The target is a periplasmic heavy metal sensor from Chlorobium ferrooxidans.

Target sequence: MCNPPVNGQNGGQNQWQQNGYCPGPKGSMQQMRKPGARGMNFGARACQQQLKLDDRQSEQMAKLRKTHFELMAAERRELTTLNRELRTESLKSSPDRRVIQRLSERIGRKHAELARLKSRHITEVGSILSPSQRNEMQKMIESRPMRGNCGAKCL

Starting minibinder: MSERERLALELLELFHEAHEKIKESDDPEEAIEIAIDFMKEMAKRLKKRGFNEAAEEVLNYLAELKKDPDASALWEYMYALQNIIEELE

Co-folded model of the target and the binder:
Amino acid sequence: MCNPPVNGQNGGQNQWQQNGYCPGPKGSMQQMRKPGARGMNFGARACQQQLKLDDRQSEQMAKLRKTHFELMAAERRELTTLNRELRTESLKSSPDRRVIQRLSERIGRKHAELARLKSRHITEVGSILSPSQRNEMQKMIESRPMRGNCGAKCL
Amino acid sequence: MSERERLALELLELFHEAHEKIKESDDPEEAIEIAIDFMKEMAKRLKKRGFNEAAEEVLNYLAELKKDPDASALWEYMYALQNIIEELE
């Protein structure tokens, strides 16, 4: 997983996690069989196969989804920390109201940022797709429950 | 606070613990096992609280990872699991 904000090569990340594990003398046969995120047949892959993405679109989509994953994970981690801090303060025998208010406001701002990240991701995904592919994705989203294996999972 | 929201917070904490351990691991086999252990625990908690469709999704990802272990694809599994948690809200 690439956590650095700019290019995924900064920070304390393992090289094998950032670009997919490159087989060395100690690599396993399974990792040598699969380039990155392309070999699996479930969830988002099935949906993207239905859209008939070409190889270039598939590479661009994987890059966008990986970046979006890391951004969302980082923001949601902070949100989890803030919720824990709010719960801890609220359960004190003499809770500090100013602390509670500041934590509540920060939590609200994090939710707004998450919403903006989702909108940005949808826009970026749409920019890779052809008009007909965008229409097909919209139909899949509208024709299935939110928890279905297609539609929103393409994102 | 609803039962869904409480469960989502529990699973998010487990998710972030697993995610950090995977990022810190130098051993791809260890990273795969961390993801497997997380999926088992996530599915168990979902089943216990009656979220059977979500639990089945997690079990499908678990079965796929066990069938074809691939450390370079772990980020996709984790992404899918994060989305399942988000849908609980």

All structures and binding effects described here are inferred by computation, not observed in experiments.

## Variant 1

Binder E87, in helix 4, only grazes target M146 and R147. What does E87D do?

Prediction: Binding is essentially unchanged. The shorter acid brushes target G148, and this peripheral position seems to contribute little. The starting design remains the running best.

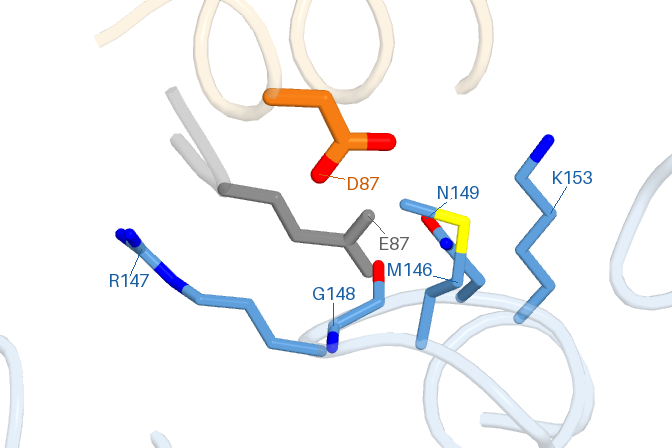
E87D near target M146, R147 and G148, with the old side chain gray, the new one orange and target residues blue. Throughout, dashed lines are the polar contacts of just the one model drawn; the discussion ignores those that don't recur across predictions.

## Variant 2

Binder E76, in helix 4, lies against target M40 and forms salt bridges with R45 and R65. How does E76K fare?

Prediction: Binding is weaker, and the change is dropped. The lysine finds no lasting partner, probably because the target's arginines repel its positive charge.

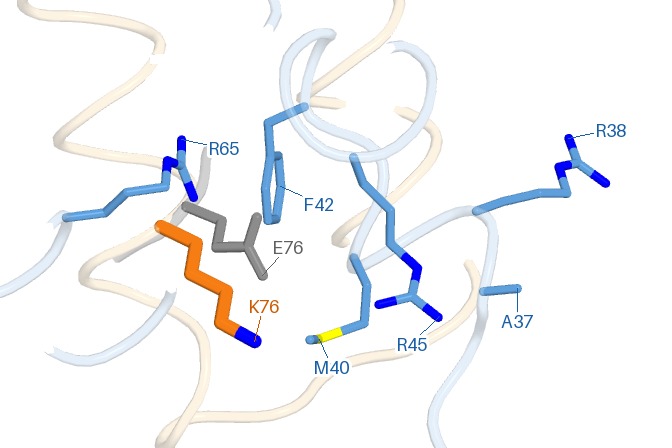
E76K with target M40, R45 and R65.

## Variant 3

Binder H16, in helix 1, meets target A73, R76 and R77, hydrogen bonding to the R77 backbone. Binder Q82, in helix 4, meets target F69, A73 and R76, while binder K66 has no stable contact. What follows from H16F/K66E/Q82M?

Prediction: The combination strengthens binding and becomes the running best. Binder F16 keeps the same neighbors without the hydrogen bond, M82 rests on target F69 and A73, and binder E66 stays unengaged. Nonpolar side chains may suit this patch of ring, methyl group and arginine stems, though no single change can take the credit.

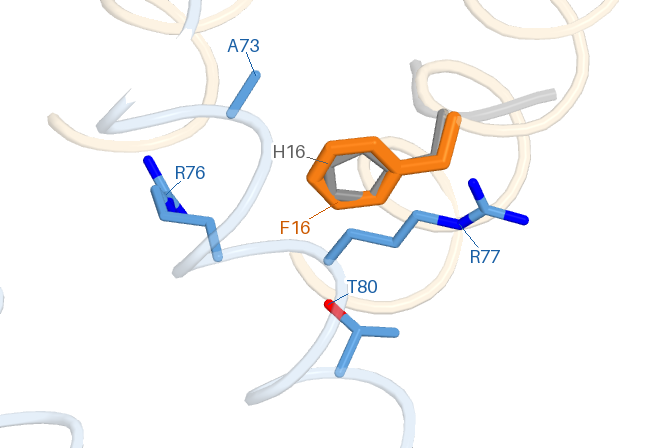
H16F with target A73, R76 and R77.

## Variant 4

Binder E53 and E57, in helix 3, pair with target R147 and K153 respectively, and binder E76 pairs with target R45. What about E53R/E57G/E76N?

Prediction: The set is harmless but brings no gain, so it is left behind. Those salt bridges disappear, yet binder N76 hydrogen bonds to target R65 and the R38 backbone, which may compensate. Binder R53 touches target C2.

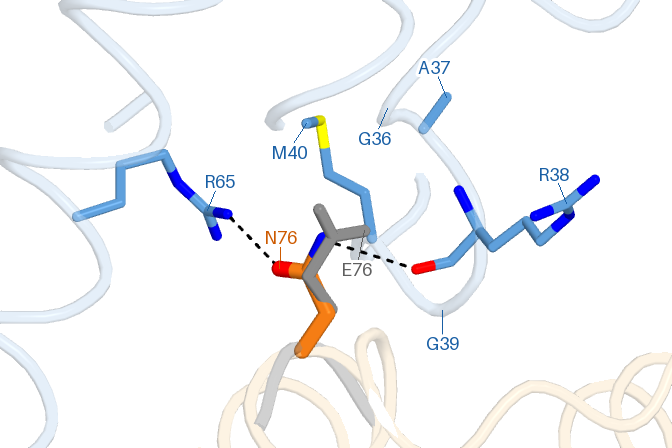
E76N with target R38, M40 and R65, the old binder overlaid on the new pose.

## Variant 5

Binder E20, in helix 1, forms a salt bridge with target R77. In a binder loop, D68 skims target R38 and D70 pairs with it. Does E20D/D68G/D70K matter?

Prediction: Binding stays about level, and the running best stands. Binder D20 preserves its bridge, while the loop releases target R38, suggesting that this pairing is dispensable.

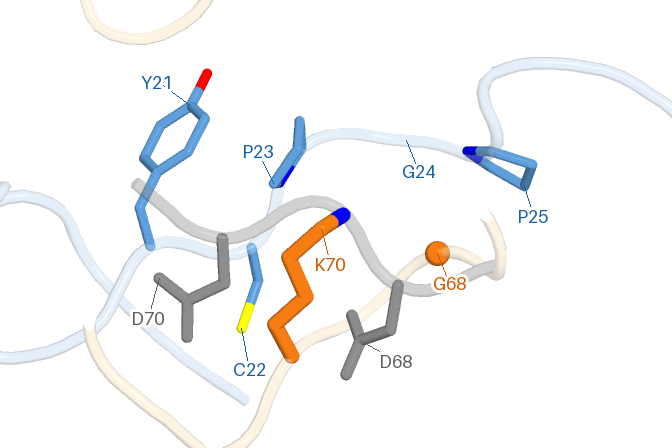
D70K and D68G near target Y21, C22 and P23, the old binder overlaid on the new pose.

## Variant 6

Binder E13, in helix 1, pairs with target R84, and binder E20 with target R77. Binder S72, in helix 4, is at the fringe of target W16 and G20. What comes of E13T/E20Y/S72L?

Prediction: The effect on binding is neutral, and nothing is kept. Binder L72 nestles among target W16, Y21 and R33 to P35, and binder T13 hydrogen bonds to target R84. The added packing may be offset by lost salt bridges at binder positions 13, 20 and 76.

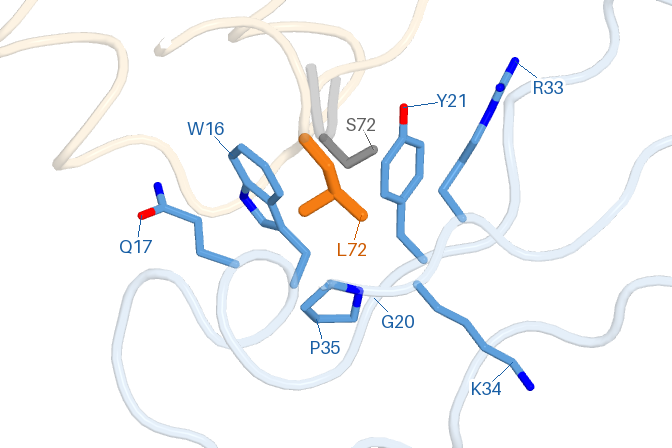
S72L with target W16, Y21, K34 and P35.

## Variant 7

Binder E13 pairs with target R84, binder loop residue D26 brushes target N14 and W16, and binder A31, in helix 2, rests on that tryptophan. How does E13D/D26Q/A31R compare?

Prediction: Binding is much the same, so the running best holds. Binder D13 still reaches target R84. The other new side chains make no lasting contact, hinting that the old ones added little.

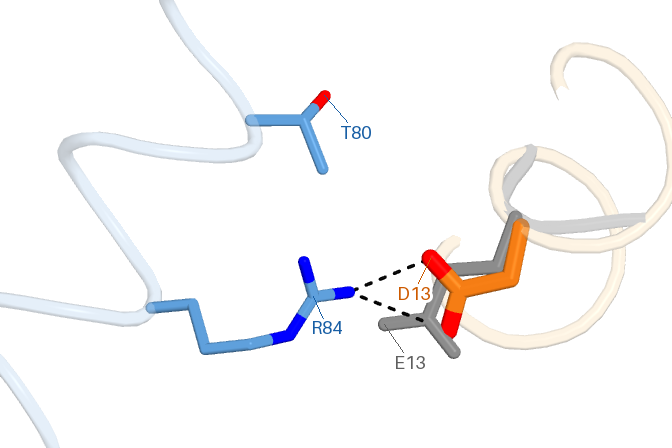
E13D with target T80 and R84, the old binder overlaid on the new pose.

## Variant 8

Binder H19, in helix 1, sits against target F69, while binder D68 grazes target R38 and D70 pairs with it. What is the effect of H19L/D68N/D70K?

Prediction: These changes are harmless and are not carried forward. Leucine also covers target F69, so that contact apparently does not require a ring. The loop again gives up target R38.

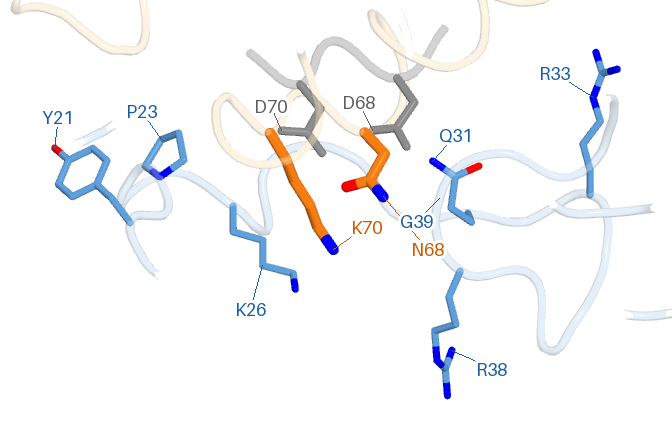
D70K and D68N near target R33 and R38.

## Variant 9

Binder E56, in helix 3, has no regular partner on the target. What happens with E56K?

Prediction: Binding hardly differs, and E56 stays. The lysine is equally unengaged, which probably explains why charge reversal is tolerated here.

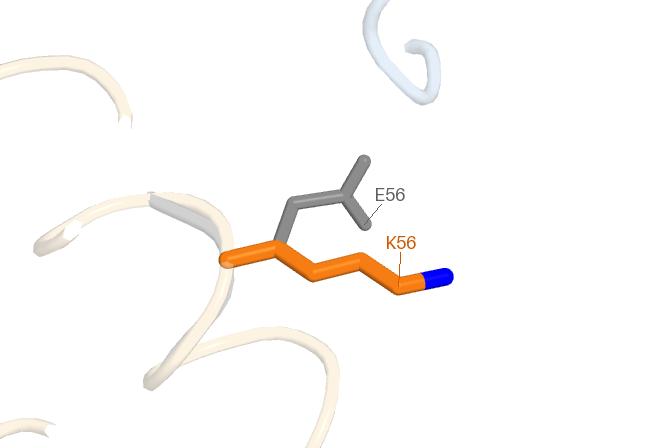
E56K, the old binder overlaid on the new pose, with no target residue close enough to draw.

## Variant 10

Along binder helix 1, L9 skims target T80 and R87, L12 lies on target R76, and F15 on target F69. Where does L9Y/L12M/F15W lead?

Prediction: Binding remains comparable, and the set is not adopted. Binder Y9 hydrogen bonds to target N83, M12 keeps target R76, and W15 extends to target A73. However, binder M82 loses target F69 and A73, so the added bulk may simply trade one contact for another.

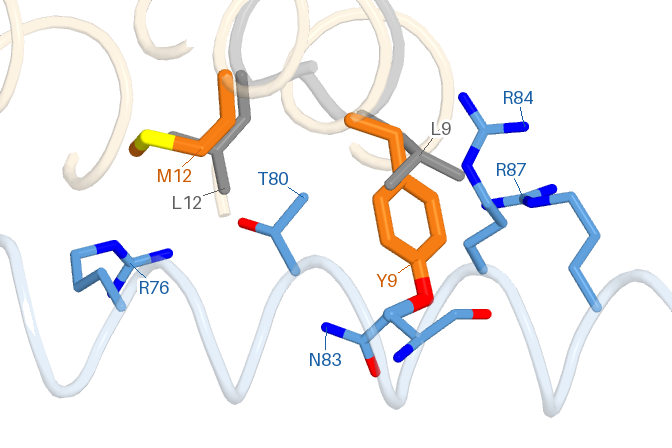
L9Y and L12M with target R76, N83 and R87.

## Variant 11

Binder F16 lies across target A73, R76 and R77. Binder K23, in helix 1, grazes target Q17, and binder A71, in helix 4, touches target W16. What does F16W/K23N/A71L bring?

Prediction: Binding is far weaker, and the variant is discarded. The new tryptophan and leucine keep their predecessors' neighbors, so the contacts do not explain the drop. Crowding by either larger side chain is possible, but neither is tested alone.

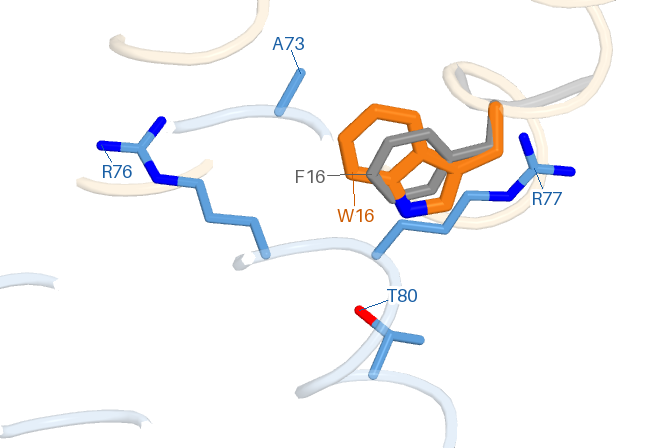
F16W with target A73, R76 and R77, the old binder overlaid on the new pose.

## Variant 12

In binder helix 4, W75 leans on target R65, K66 and F69, and Y77 on target F42. Binder loop residue D27 brushes target W16. How does D27I/W75Y/Y77D turn out?

Prediction: There is no clear change in binding, and the running best remains. Binder Y75 keeps the same partners and hydrogen bonds to the target A62 backbone, so a smaller ring seems adequate. Binder D77 exchanges ring contact for a salt bridge with target R38, while binder E76 loses target R45.

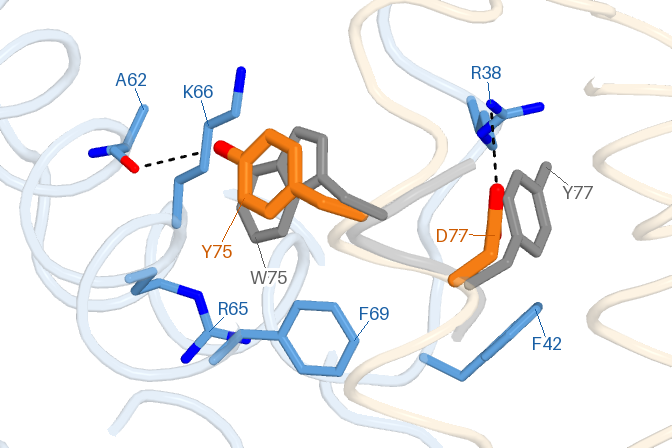
W75Y and Y77D with target R38, F42, A62 and F69.

## Variant 13

Binder F16 covers target A73, R76 and R77. What does F16L do by itself?

Prediction: It is harmless, though F16 is retained. As the binder resettles, leucine meets target R77 and T80, suggesting that a nonpolar side chain can serve here without being aromatic.

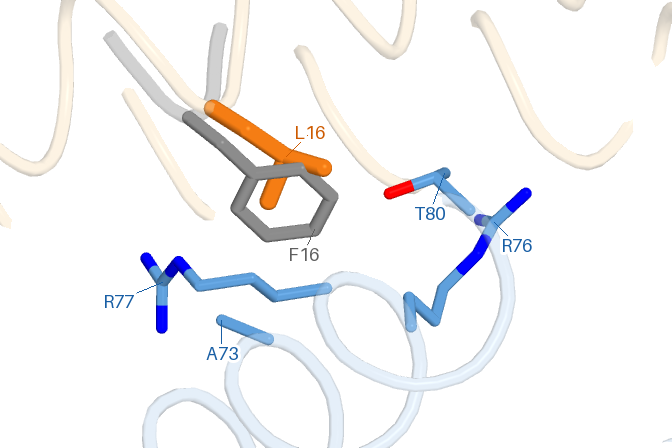
F16L with target A73, R76, R77 and T80.

## Variant 14

Binder E13 pairs with target R84, binder A31 touches target W16, and binder E76 pairs with target R45. What results from E13D/A31S/E76F?

Prediction: The set weakens binding greatly and is dropped. Binder D13 keeps its bridge, S31 loses contact, and F76 lies on target G39 and M40 with no salt bridge. Variant 7 tolerates E13D and another replacement of A31, so the likeliest cause is a bulky nonpolar ring beside the target's arginines, although E76F is not isolated.

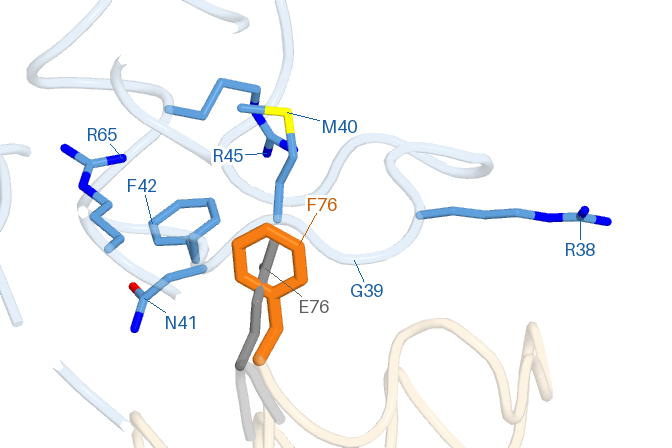
E76F with target G39, M40, R45 and R65.

## Variant 15

Binder A31 rests against target W16. Does A31N make a difference?

Prediction: Binding is about as before, and A31 stays. The asparagine does not hold the tryptophan, further suggesting that this contact is incidental.

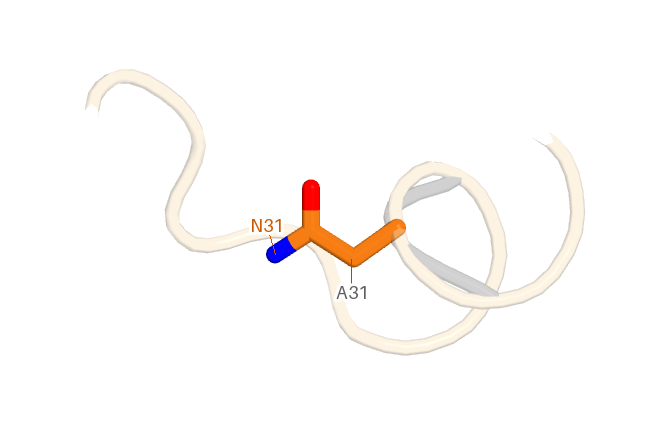
A31N, the old binder overlaid on the new pose, with no target residue near enough to show.

## Variant 16

Binder L12, in helix 1, lies against target R76. How does L12F compare?

Prediction: This change strengthens binding and joins the running best. The phenylalanine spans target R76 and T80, and with the binder repositioned, its L9 meets target N83. A broad, flat ring probably covers this stretch of helix more fully than leucine.

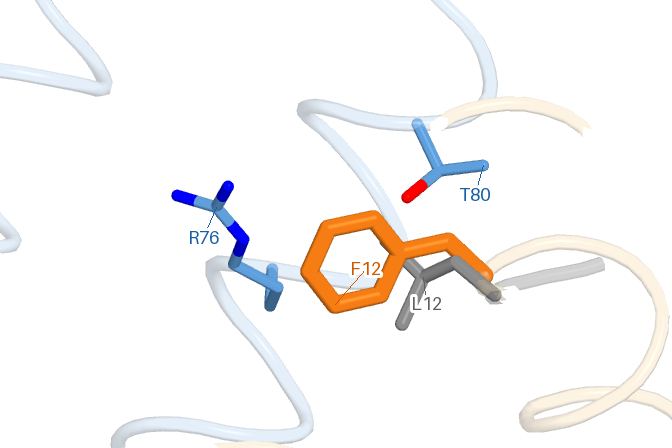
L12F with target R76 and T80.

## Variant 17

E89, the binder's terminal residue, forms a salt bridge with target R76. What does E89D do?

Prediction: The change is neutral and is not kept. Aspartate makes the same bridge, perhaps because the chain end can adjust to its shorter reach.

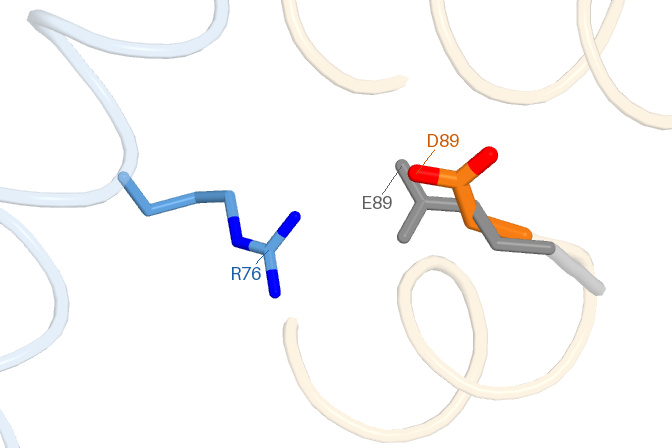
E89D with target R76.

## What this target wants

The overall best is variant 16, carrying L12F/H16F/K66E/Q82M, and its predicted binding is far stronger than the starting design's.

Final sequence: MSERERLALELFELFFEAHEKIKESDDPEEAIEIAIDFMKEMAKRLKKRGFNEAAEEVLNYLAELEKDPDASALWEYMYALMNIIEELE

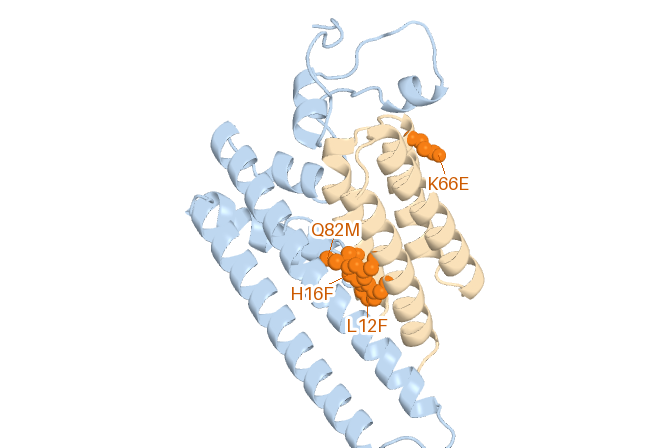
The final complex, with the target pale blue, the binder pale orange and side chains that differ from the start as orange spheres.

The predictions favor a largely nonpolar face on binder helices 1 and 4, covering the target helix from R65 to T80. Phenylalanine at binder position 12 is the only gain traced to a single change. Position 16 suits phenylalanine or leucine. Binder F15, H19, W75, M78, Y79 and M82 surround target F69, with leucine tolerated at 19 and tyrosine at 75. Binder Y61 and Y77 meet target F42.

Around this core, binder acids complement a positively charged target: E13 with R84, E20 with R77, E76 with R45 and R65, and E86 with R76 and K118. Aspartate can serve at 13, 20 and 89, and several salt bridges appear expendable.

At binder position 76, the predictions favor glutamate or possibly asparagine, and argue against lysine and probably phenylalanine. They also disfavor F16W/K23N/A71L together, while changes at outlying binder positions such as 56 and 87 offer little.